Student: The target is a DUF503 domain-containing protein from a Marinimicrobia bacterium: MAVGILHLELRLLSPRSLKEKRSILKPLKNYLQKTHGVSVAEVEHQDSWQLTGLEIALVSNDRSFLQTALSQLSRSLENKFPVMLSREQVELR

The starting nanobody, numbered sequentially along its chain, is: QVQLQESGGGLVQAGGSLRVSCAASGRTFSINVMAWFRQAPGKEREFLAAMRRSGRTYYGDSVRGRFTISRDYAKNSVDLQLDGLRPEDTAVYYCAAARWFYRDFAPENYDYWGQGTQVTVSS

Computed backbone of the complex, before any changes:
Amino acid sequence: MAVGILHLELRLLSPRSLKEKRSILKPLKNYLQKTHGVSVAEVEHQDSWQLTGLEIALVSNDRSFLQTALSQLSRSLENKFPVMLSREQVELR
Amino acid sequence: QVQLQESGGGLVQAGGSLRVSCAASGRTFSINVMAWFRQAPGKEREFLAAMRRSGRTYYGDSVRGRFTISRDYAKNSVDLQLDGLRPEDTAVYYCAAARWFYRDFAPENYDYWGQGTQVTVSS
């Protein structure tokens, strides 16, 4: 049994206000939850419209599955949303 | 811990090609990025290329279009193909790995380093 955690910092490319940031983050979080079955919360940069820090979690008995699934998420987000990866780490607990 | 071993360096004529490889061993599960740097005498380490675990690749401006980073799954290695080599490419080529990926590619972001492999390009 393992918990996979993706620590993810993204730069948001388009918003000029926190309201515009929310209009990007809400669909982004829904995409992660619905399409990839993960839990997600914004944990850093809540007061910035340029950055977001996300914590993403997934549980499985298969550690290789966790590493693969979580390692692909940032690329999927960059392809689908107007964001750019700033930094990331996948860890297993 | 993680150990990195470079191989494939050597002497090559200008215009030639060479392939350098980096094998990782130890606790590699925690590695999220592997990269290649080089250092010529009297110069700072220069970023060449990186690959995230996702397969996404990045290149330094000076080598874009000439160098190609790839994974060899059979050998569990990350390789750098060096094409169109010039005398100014002469350097020690270092493999590096990190638990965190940072987009700025600063050498300080890398936790593990190989001992380096010498590439010498003659005119």
């Amino acid at each position: 049994m393992a918990v996979g955690i993706l620590h993810l910092e993204l730069r948001l490319l388009s918003p000029r206000s926190l309201k515009e940031k929310r209009s990007i983050l809400k669909p982004l979080k829904n995409y992660l939850q619905k399409t990839h079955g993960v839990s997600v919360a914004e944990v850093e940069h809540q007061d910035s419209w340029q950055l977001t820090g996300l914590e993403i979690a997934l549980v499985s008995n298969d550690r290789s599955f966790l590493q693969t699934a979580l390692s692909q998420l940032s690329r999927s987000l960059e392809n689908k949303f107007p964001v750019m990866l700033s930094r990331e780490q996948v860890e297993l607990r | 811990q993680v150990q990195l071993q470079e191989s494939g360096g050597g002497l090559v004529q200008a215009g030639g090609s060479l392939r350098v490889s980096c094998a990782a061993s130890g606790r590699t599960f925690s590695i999220n990025v592997m990269a290649w740097f080089r250092q010529a005498p009297g110069k700072e380490r220069e970023f060449l290329a990186a690959m995230r675990r996702s397969g996404r690749t990045y290149y330094g401006d000076s080598v874009r279009g000439r160098f190609t980073i790839s994974r060899d799954y059979a050998k569990n290695s990350v390789d750098l193909q060096l094409d169109g080599l010039r005398p100014e490419d002469t350097a020690v080529y270092y493999c590096a790995a990190a638990r965190w990926f940072y987009r700025d590619f600063a050498p300080e972001n890398y936790d593990y380093w190989g001992q380096g492999t010498q590439v010498t390009v003659s005119s």

Tutor: All structures and outcomes here are computational predictions, judged at the interface rather than measured.

Student: The binder's Y102, in CDR3, rests against target R87. How does Y102N affect binding?

Tutor: Predicted binding improves, so this candidate becomes the template. N102 keeps the contact and adds a hydrogen bond to R87, probably because its amide oxygen suits arginine's donors.

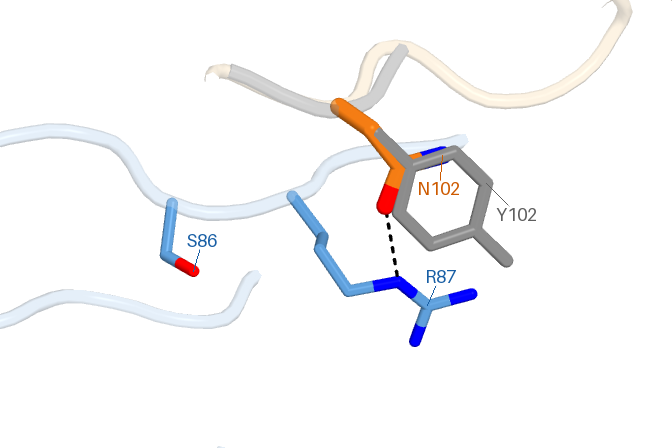
Y102N near target S86 and R87, with the old side chain gray, the new one orange and target residues blue. Dashes in these pictures mark polar contacts in a single prediction; the description keeps to bonds found in a majority of the models.

Student: Next door, R103 forms a salt bridge with target E78, touches M84 and S86, and hydrogen-bonds to the L85 and S86 backbone. Does R103H make the association less stable?

Tutor: Yes, it is predicted to be less stable, and R103 stays. Histidine keeps only the S86 contacts, apparently lacking the reach and charge to engage E78.

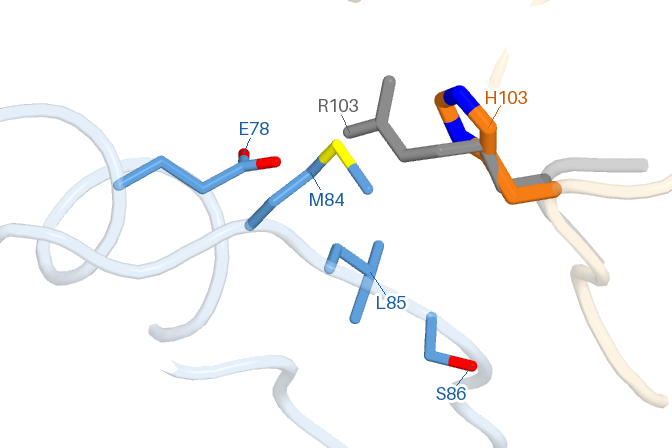
R103H with target E78, M84, L85 and S86.

Student: In CDR2, R56 pairs with target E78 but lies near the like-charged R75. Does R56H give the target a stronger partner than the template?

Tutor: No, an equivalent one in the model, so the template stands. H56 only grazes R75, and both its own E78 bridge and that of binder R52 are gone, while binder N32 gains contact with target V90. Reduced repulsion may offset the losses.

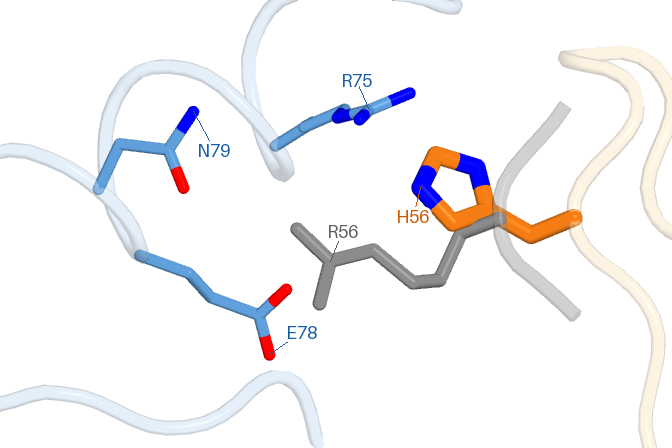
R56H with target R75, E78 and N79.

Student: CDR3's F101 lies against target L85 and shares a backbone hydrogen bond with E88. Does F101I leave binding intact?

Tutor: No, predicted binding is badly impaired, and F101 stays. No reliable pose emerges. Perhaps isoleucine's branched shape cannot replace the flat ring that helps seat this backbone against the target strand.

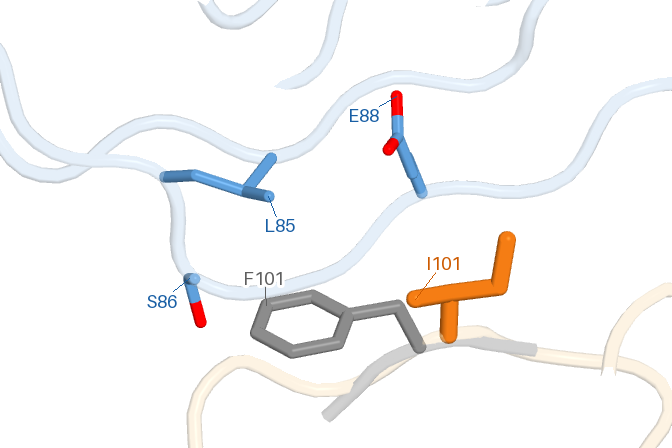
F101I with target L85, S86 and E88.

Student: CDR1's F29 touches target R63, Q67 and L92, and its backbone hydrogen-bonds to Q67. Is the interaction likely to be reinforced by F29W?

Tutor: No, it is likely undermined, so F29 stays. The hydrogen bond survives and binder N32 gains contact with target Q89, but all three packing contacts vanish. The larger ring probably fits that surface poorly.

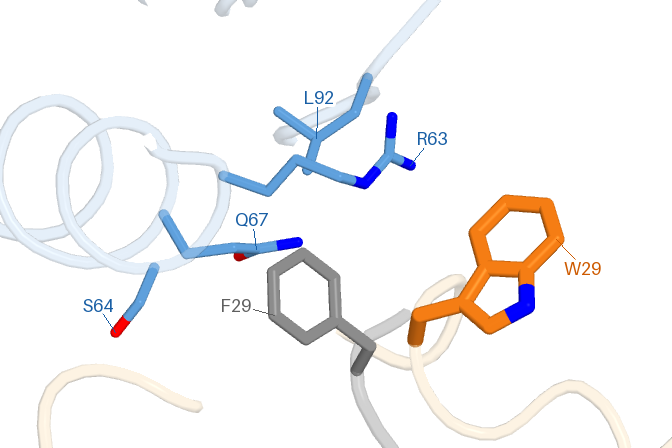
F29W with target R63, Q67 and L92.

Student: CDR3's R99 only brushes target E88 and Q89. What is the effect of R99K?

Tutor: Predicted binding is unaltered, as is the template. Lysine keeps the charge and is just as peripheral. Binder R56 no longer sits close to target R75, with no evident benefit.

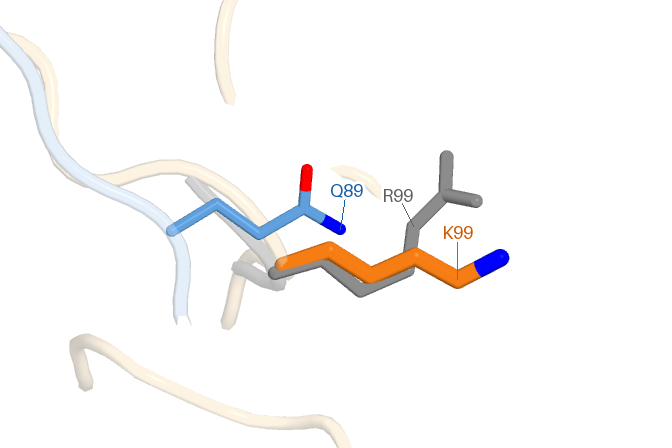
R99K beside target Q89.

Student: Back at R56, between target E78 and R75, does R56W destabilize the association?

Tutor: Yes, the modelled association is less stable, and R56 remains. Tryptophan leans on R75, but both CDR2 bridges to E78 go, along with binder F29's bond to Q67 and R53's contact with S71. Histidine loses those bridges without penalty, so bulk disturbing the neighbours is the likelier cause.

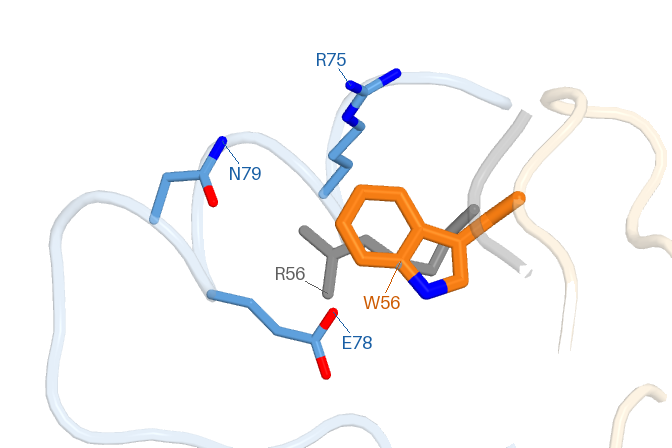
R56W with target R75, E78 and N79.

Student: CDR2's S54 touches target Q72 and hydrogen-bonds to R75 through the backbone. Does S54A make a stronger partner?

Tutor: No, a weaker one is predicted, so serine stays. Alanine touches S71 instead, while binder R52 loses E78 and L85, and R53 loses S71. The small polar side chain may help position the loop against the helix.

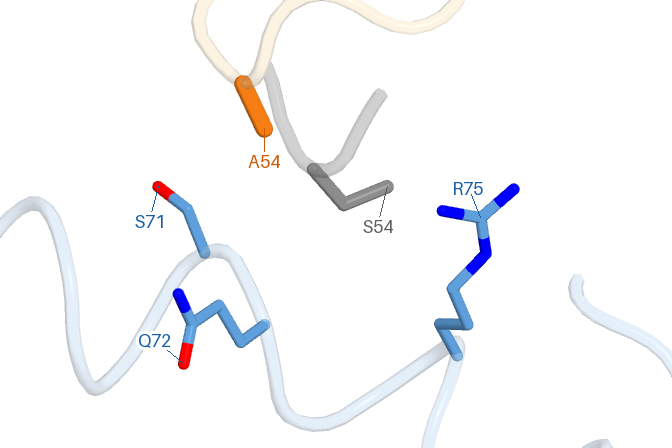
S54A with target S71, Q72 and R75.

Student: CDR2's R52 bridges target E78 and E88, hydrogen-bonds to S74 and touches L85. Does binding survive R52W intact?

Tutor: No, it is predicted to suffer severely, and the template stands. Tryptophan lies against E88 and V90 with none of those polar bonds, and binder F29, R53 and R103 each lose a contact. The rigid ring probably crowds the space between helix and strand.

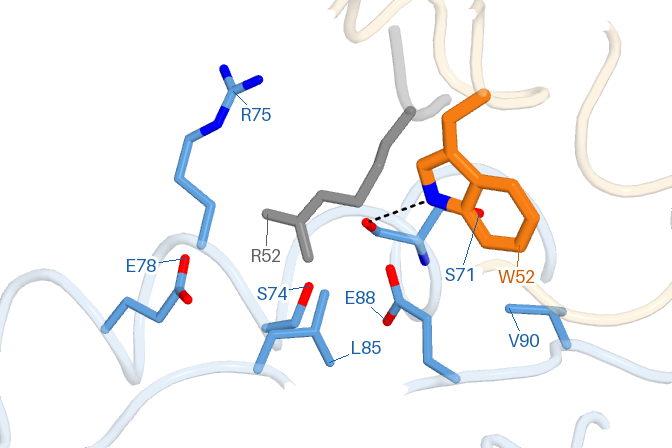
R52W with target S74, E78, L85, E88 and V90.

Student: Its neighbour R53 rests on target Q67 and S71. Is R53L likely to reinforce the interaction?

Tutor: Yes, likely reinforced, and R53L joins Y102N in the template. Leucine keeps both contacts and adds V90, while binder N32 gains Q89. Arginine has no salt bridge here, and a hydrophobic side chain plausibly suits the valine better.

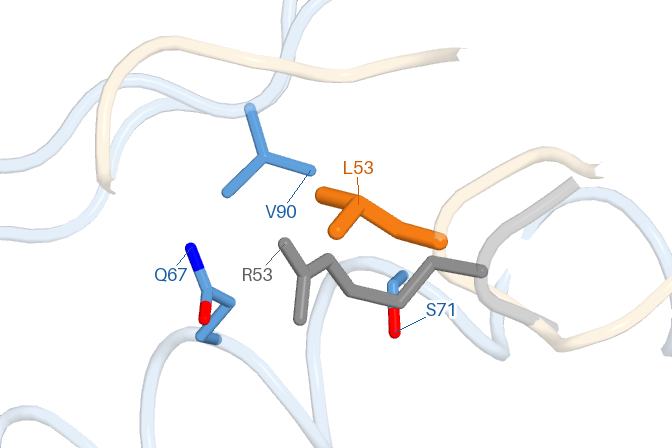
R53L with target Q67, S71 and V90.

Student: With L53 touching target Q67, S71 and V90, how would you characterise L53A?

Tutor: Predicted binding suffers greatly, so leucine stays. The model finds no dependable pose. A methyl group is presumably too short to fill the space that arginine or leucine occupies.

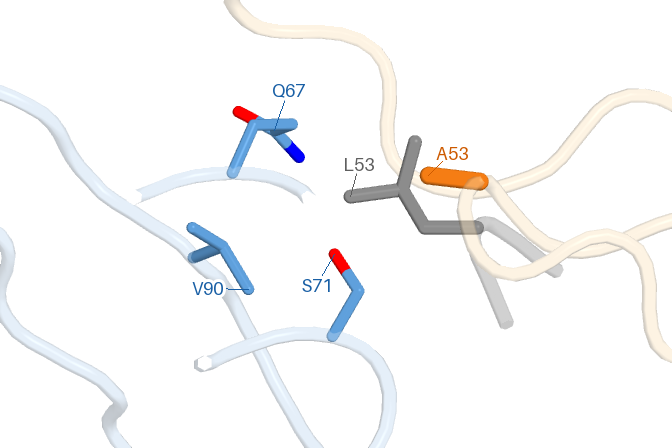
L53A with target Q67, S71 and V90.

Student: S54 now has a backbone hydrogen bond with target Q72. Does S54K make the association less stable?

Tutor: Yes, far less stable by prediction, and S54 is kept. No convincing pose forms. A long, charged side chain may have no room against the helix, consistent with this position favoring a small polar residue.

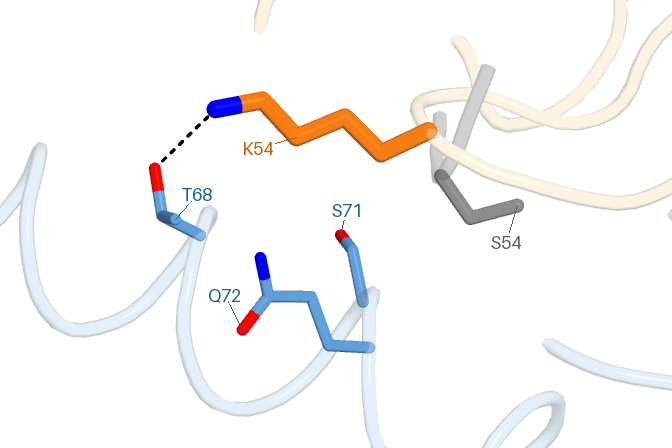
S54K with target T68, S71 and Q72.

Student: CDR1's N32 touches target Q89 and V90 and hydrogen-bonds to the V90 backbone. Does N32H give a stronger partner?

Tutor: No, a much weaker one in the model, so N32 stays. Histidine keeps those contacts, but binder L53 loses V90, and S54 trades its Q72 bond for simple contact. The ring may displace CDR2, though these shifts hardly explain so large a drop.

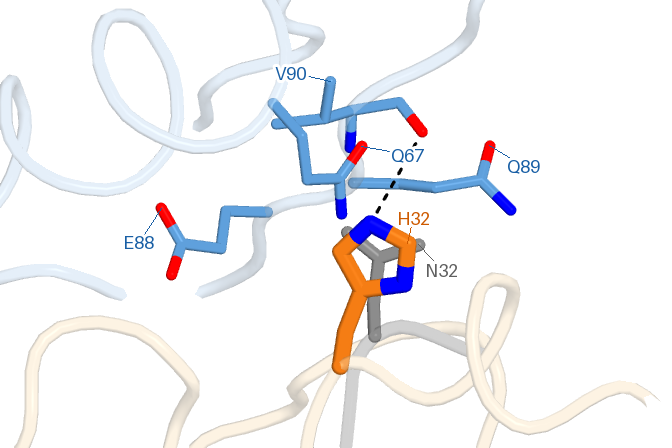
N32H with target Q67, E88, Q89 and V90.

Student: CDR3's W100 covers target H7, R87, E88 and Q89, and hydrogen-bonds to Q89. Does W100T leave binding intact?

Tutor: No, modelled binding is heavily impaired, and W100 remains. The binder adopts a different pose, with threonine just skimming N79 and K80. The broad ring appears to anchor the original arrangement.

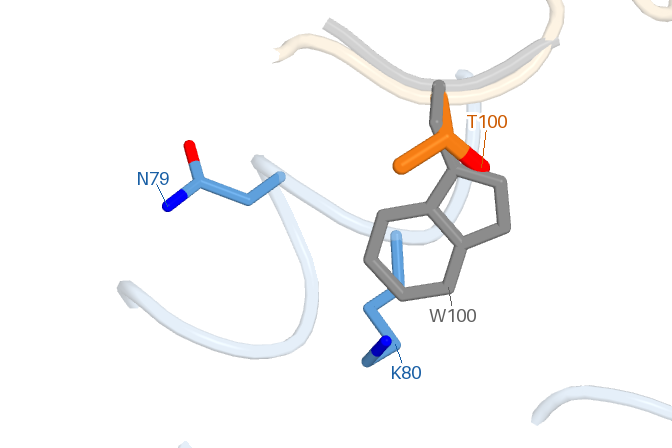
W100T near target N79 and K80, with the old binder laid onto the new pose.

Student: Returning to N32 and its bond to the target's V90 backbone, would N32D reinforce the interaction?

Tutor: No, it is likely undermined, and badly, so asparagine stays. No trustworthy pose is found. Aspartate matches the size but cannot donate a side-chain hydrogen bond, and brings negative charge near target E88. With the histidine result, this suggests both size and chemistry matter.

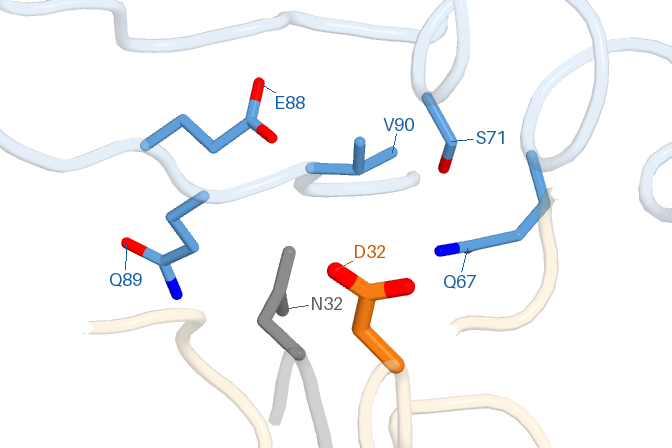
N32D with target E88, Q89 and V90.

Student: R52 still engages target S74, E78, L85 and E88. What does R52L do?

Tutor: Predicted binding improves, and the template takes this change. Leucine only grazes L85 and E88. Binder S54 gains contact with S71 but loses its Q72 bond, L53 loses S71, and F29 loses its Q67 bond. These contacts do not explain the gain. Leucine may spare the cost of burying a charge without tryptophan's bulk.

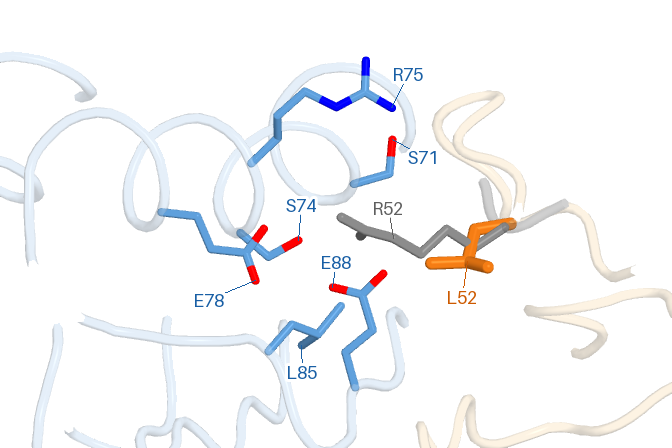
R52L with target S74, E78, L85 and E88.

Student: R99 remains in faint contact with target E88 and Q89. Does R99L destabilize the association?

Tutor: No, predicted stability is about the same, and R99 stays. Leucine is equally marginal, though binder S54 regains its Q72 bond. With lysine also neutral, neither charge nor exact shape seems important here.

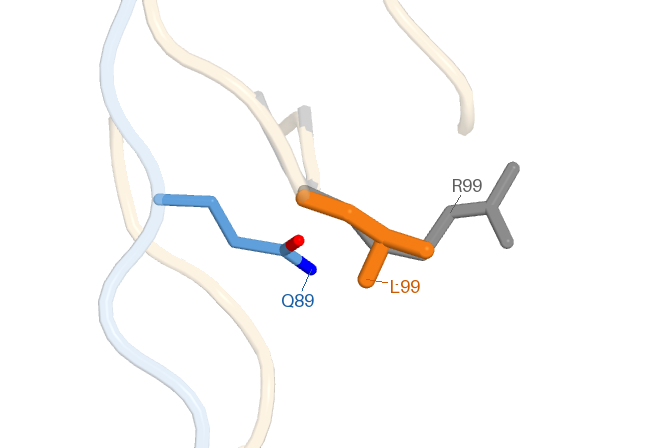
R99L beside target Q89.

Student: Which design comes out best overall?

Tutor: The one carrying Y102N+R53L+R52L, which has a confidently modelled interface and is predicted to bind far better than the start: QVQLQESGGGLVQAGGSLRVSCAASGRTFSINVMAWFRQAPGKEREFLAAMLLSGRTYYGDSVRGRFTISRDYAKNSVDLQLDGLRPEDTAVYYCAAARWFNRDFAPENYDYWGQGTQVTVSS

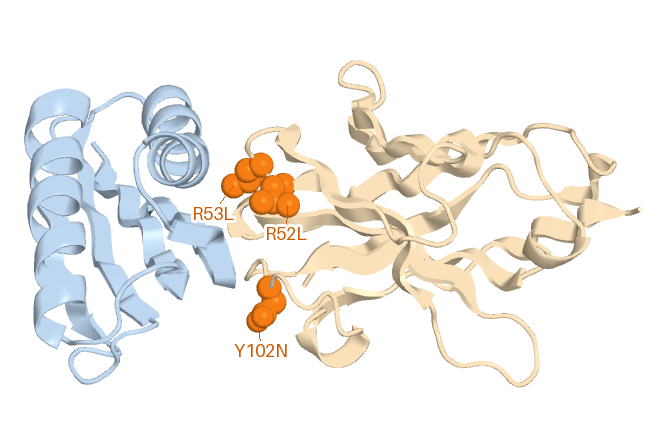
The final complex, with the target pale blue, the binder pale orange and the changed side chains as orange spheres.

Student: So what does this target want from a binder?

Tutor: The predictions favor a binder spanning the target's M84–V90 strand and Q67–E78 helix. In CDR3, they favor W100's broad ring over H7 and R87–Q89, F101's ring on L85, a hydrogen-bonding asparagine at 102 beside R87, and R103's long positive side chain reaching E78. The backbones of binder residues 101 and 103 pair with the strand.

Elsewhere, they favor N32's small neutral amide at the target's V90 backbone, medium-sized hydrophobic leucines at 52 and 53, and a small polar serine at 54. Position 99 tolerates lysine or leucine, and 56 tolerates histidine.

They disfavor tryptophan at 29, 52 or 56, histidine or aspartate at 32, alanine or lysine at 54, and smaller replacements for L53, W100, F101 or R103. Salt bridges deserve individual judgment: the predictions favor keeping R103's, yet improve when leucine replaces R52 and both its bridges.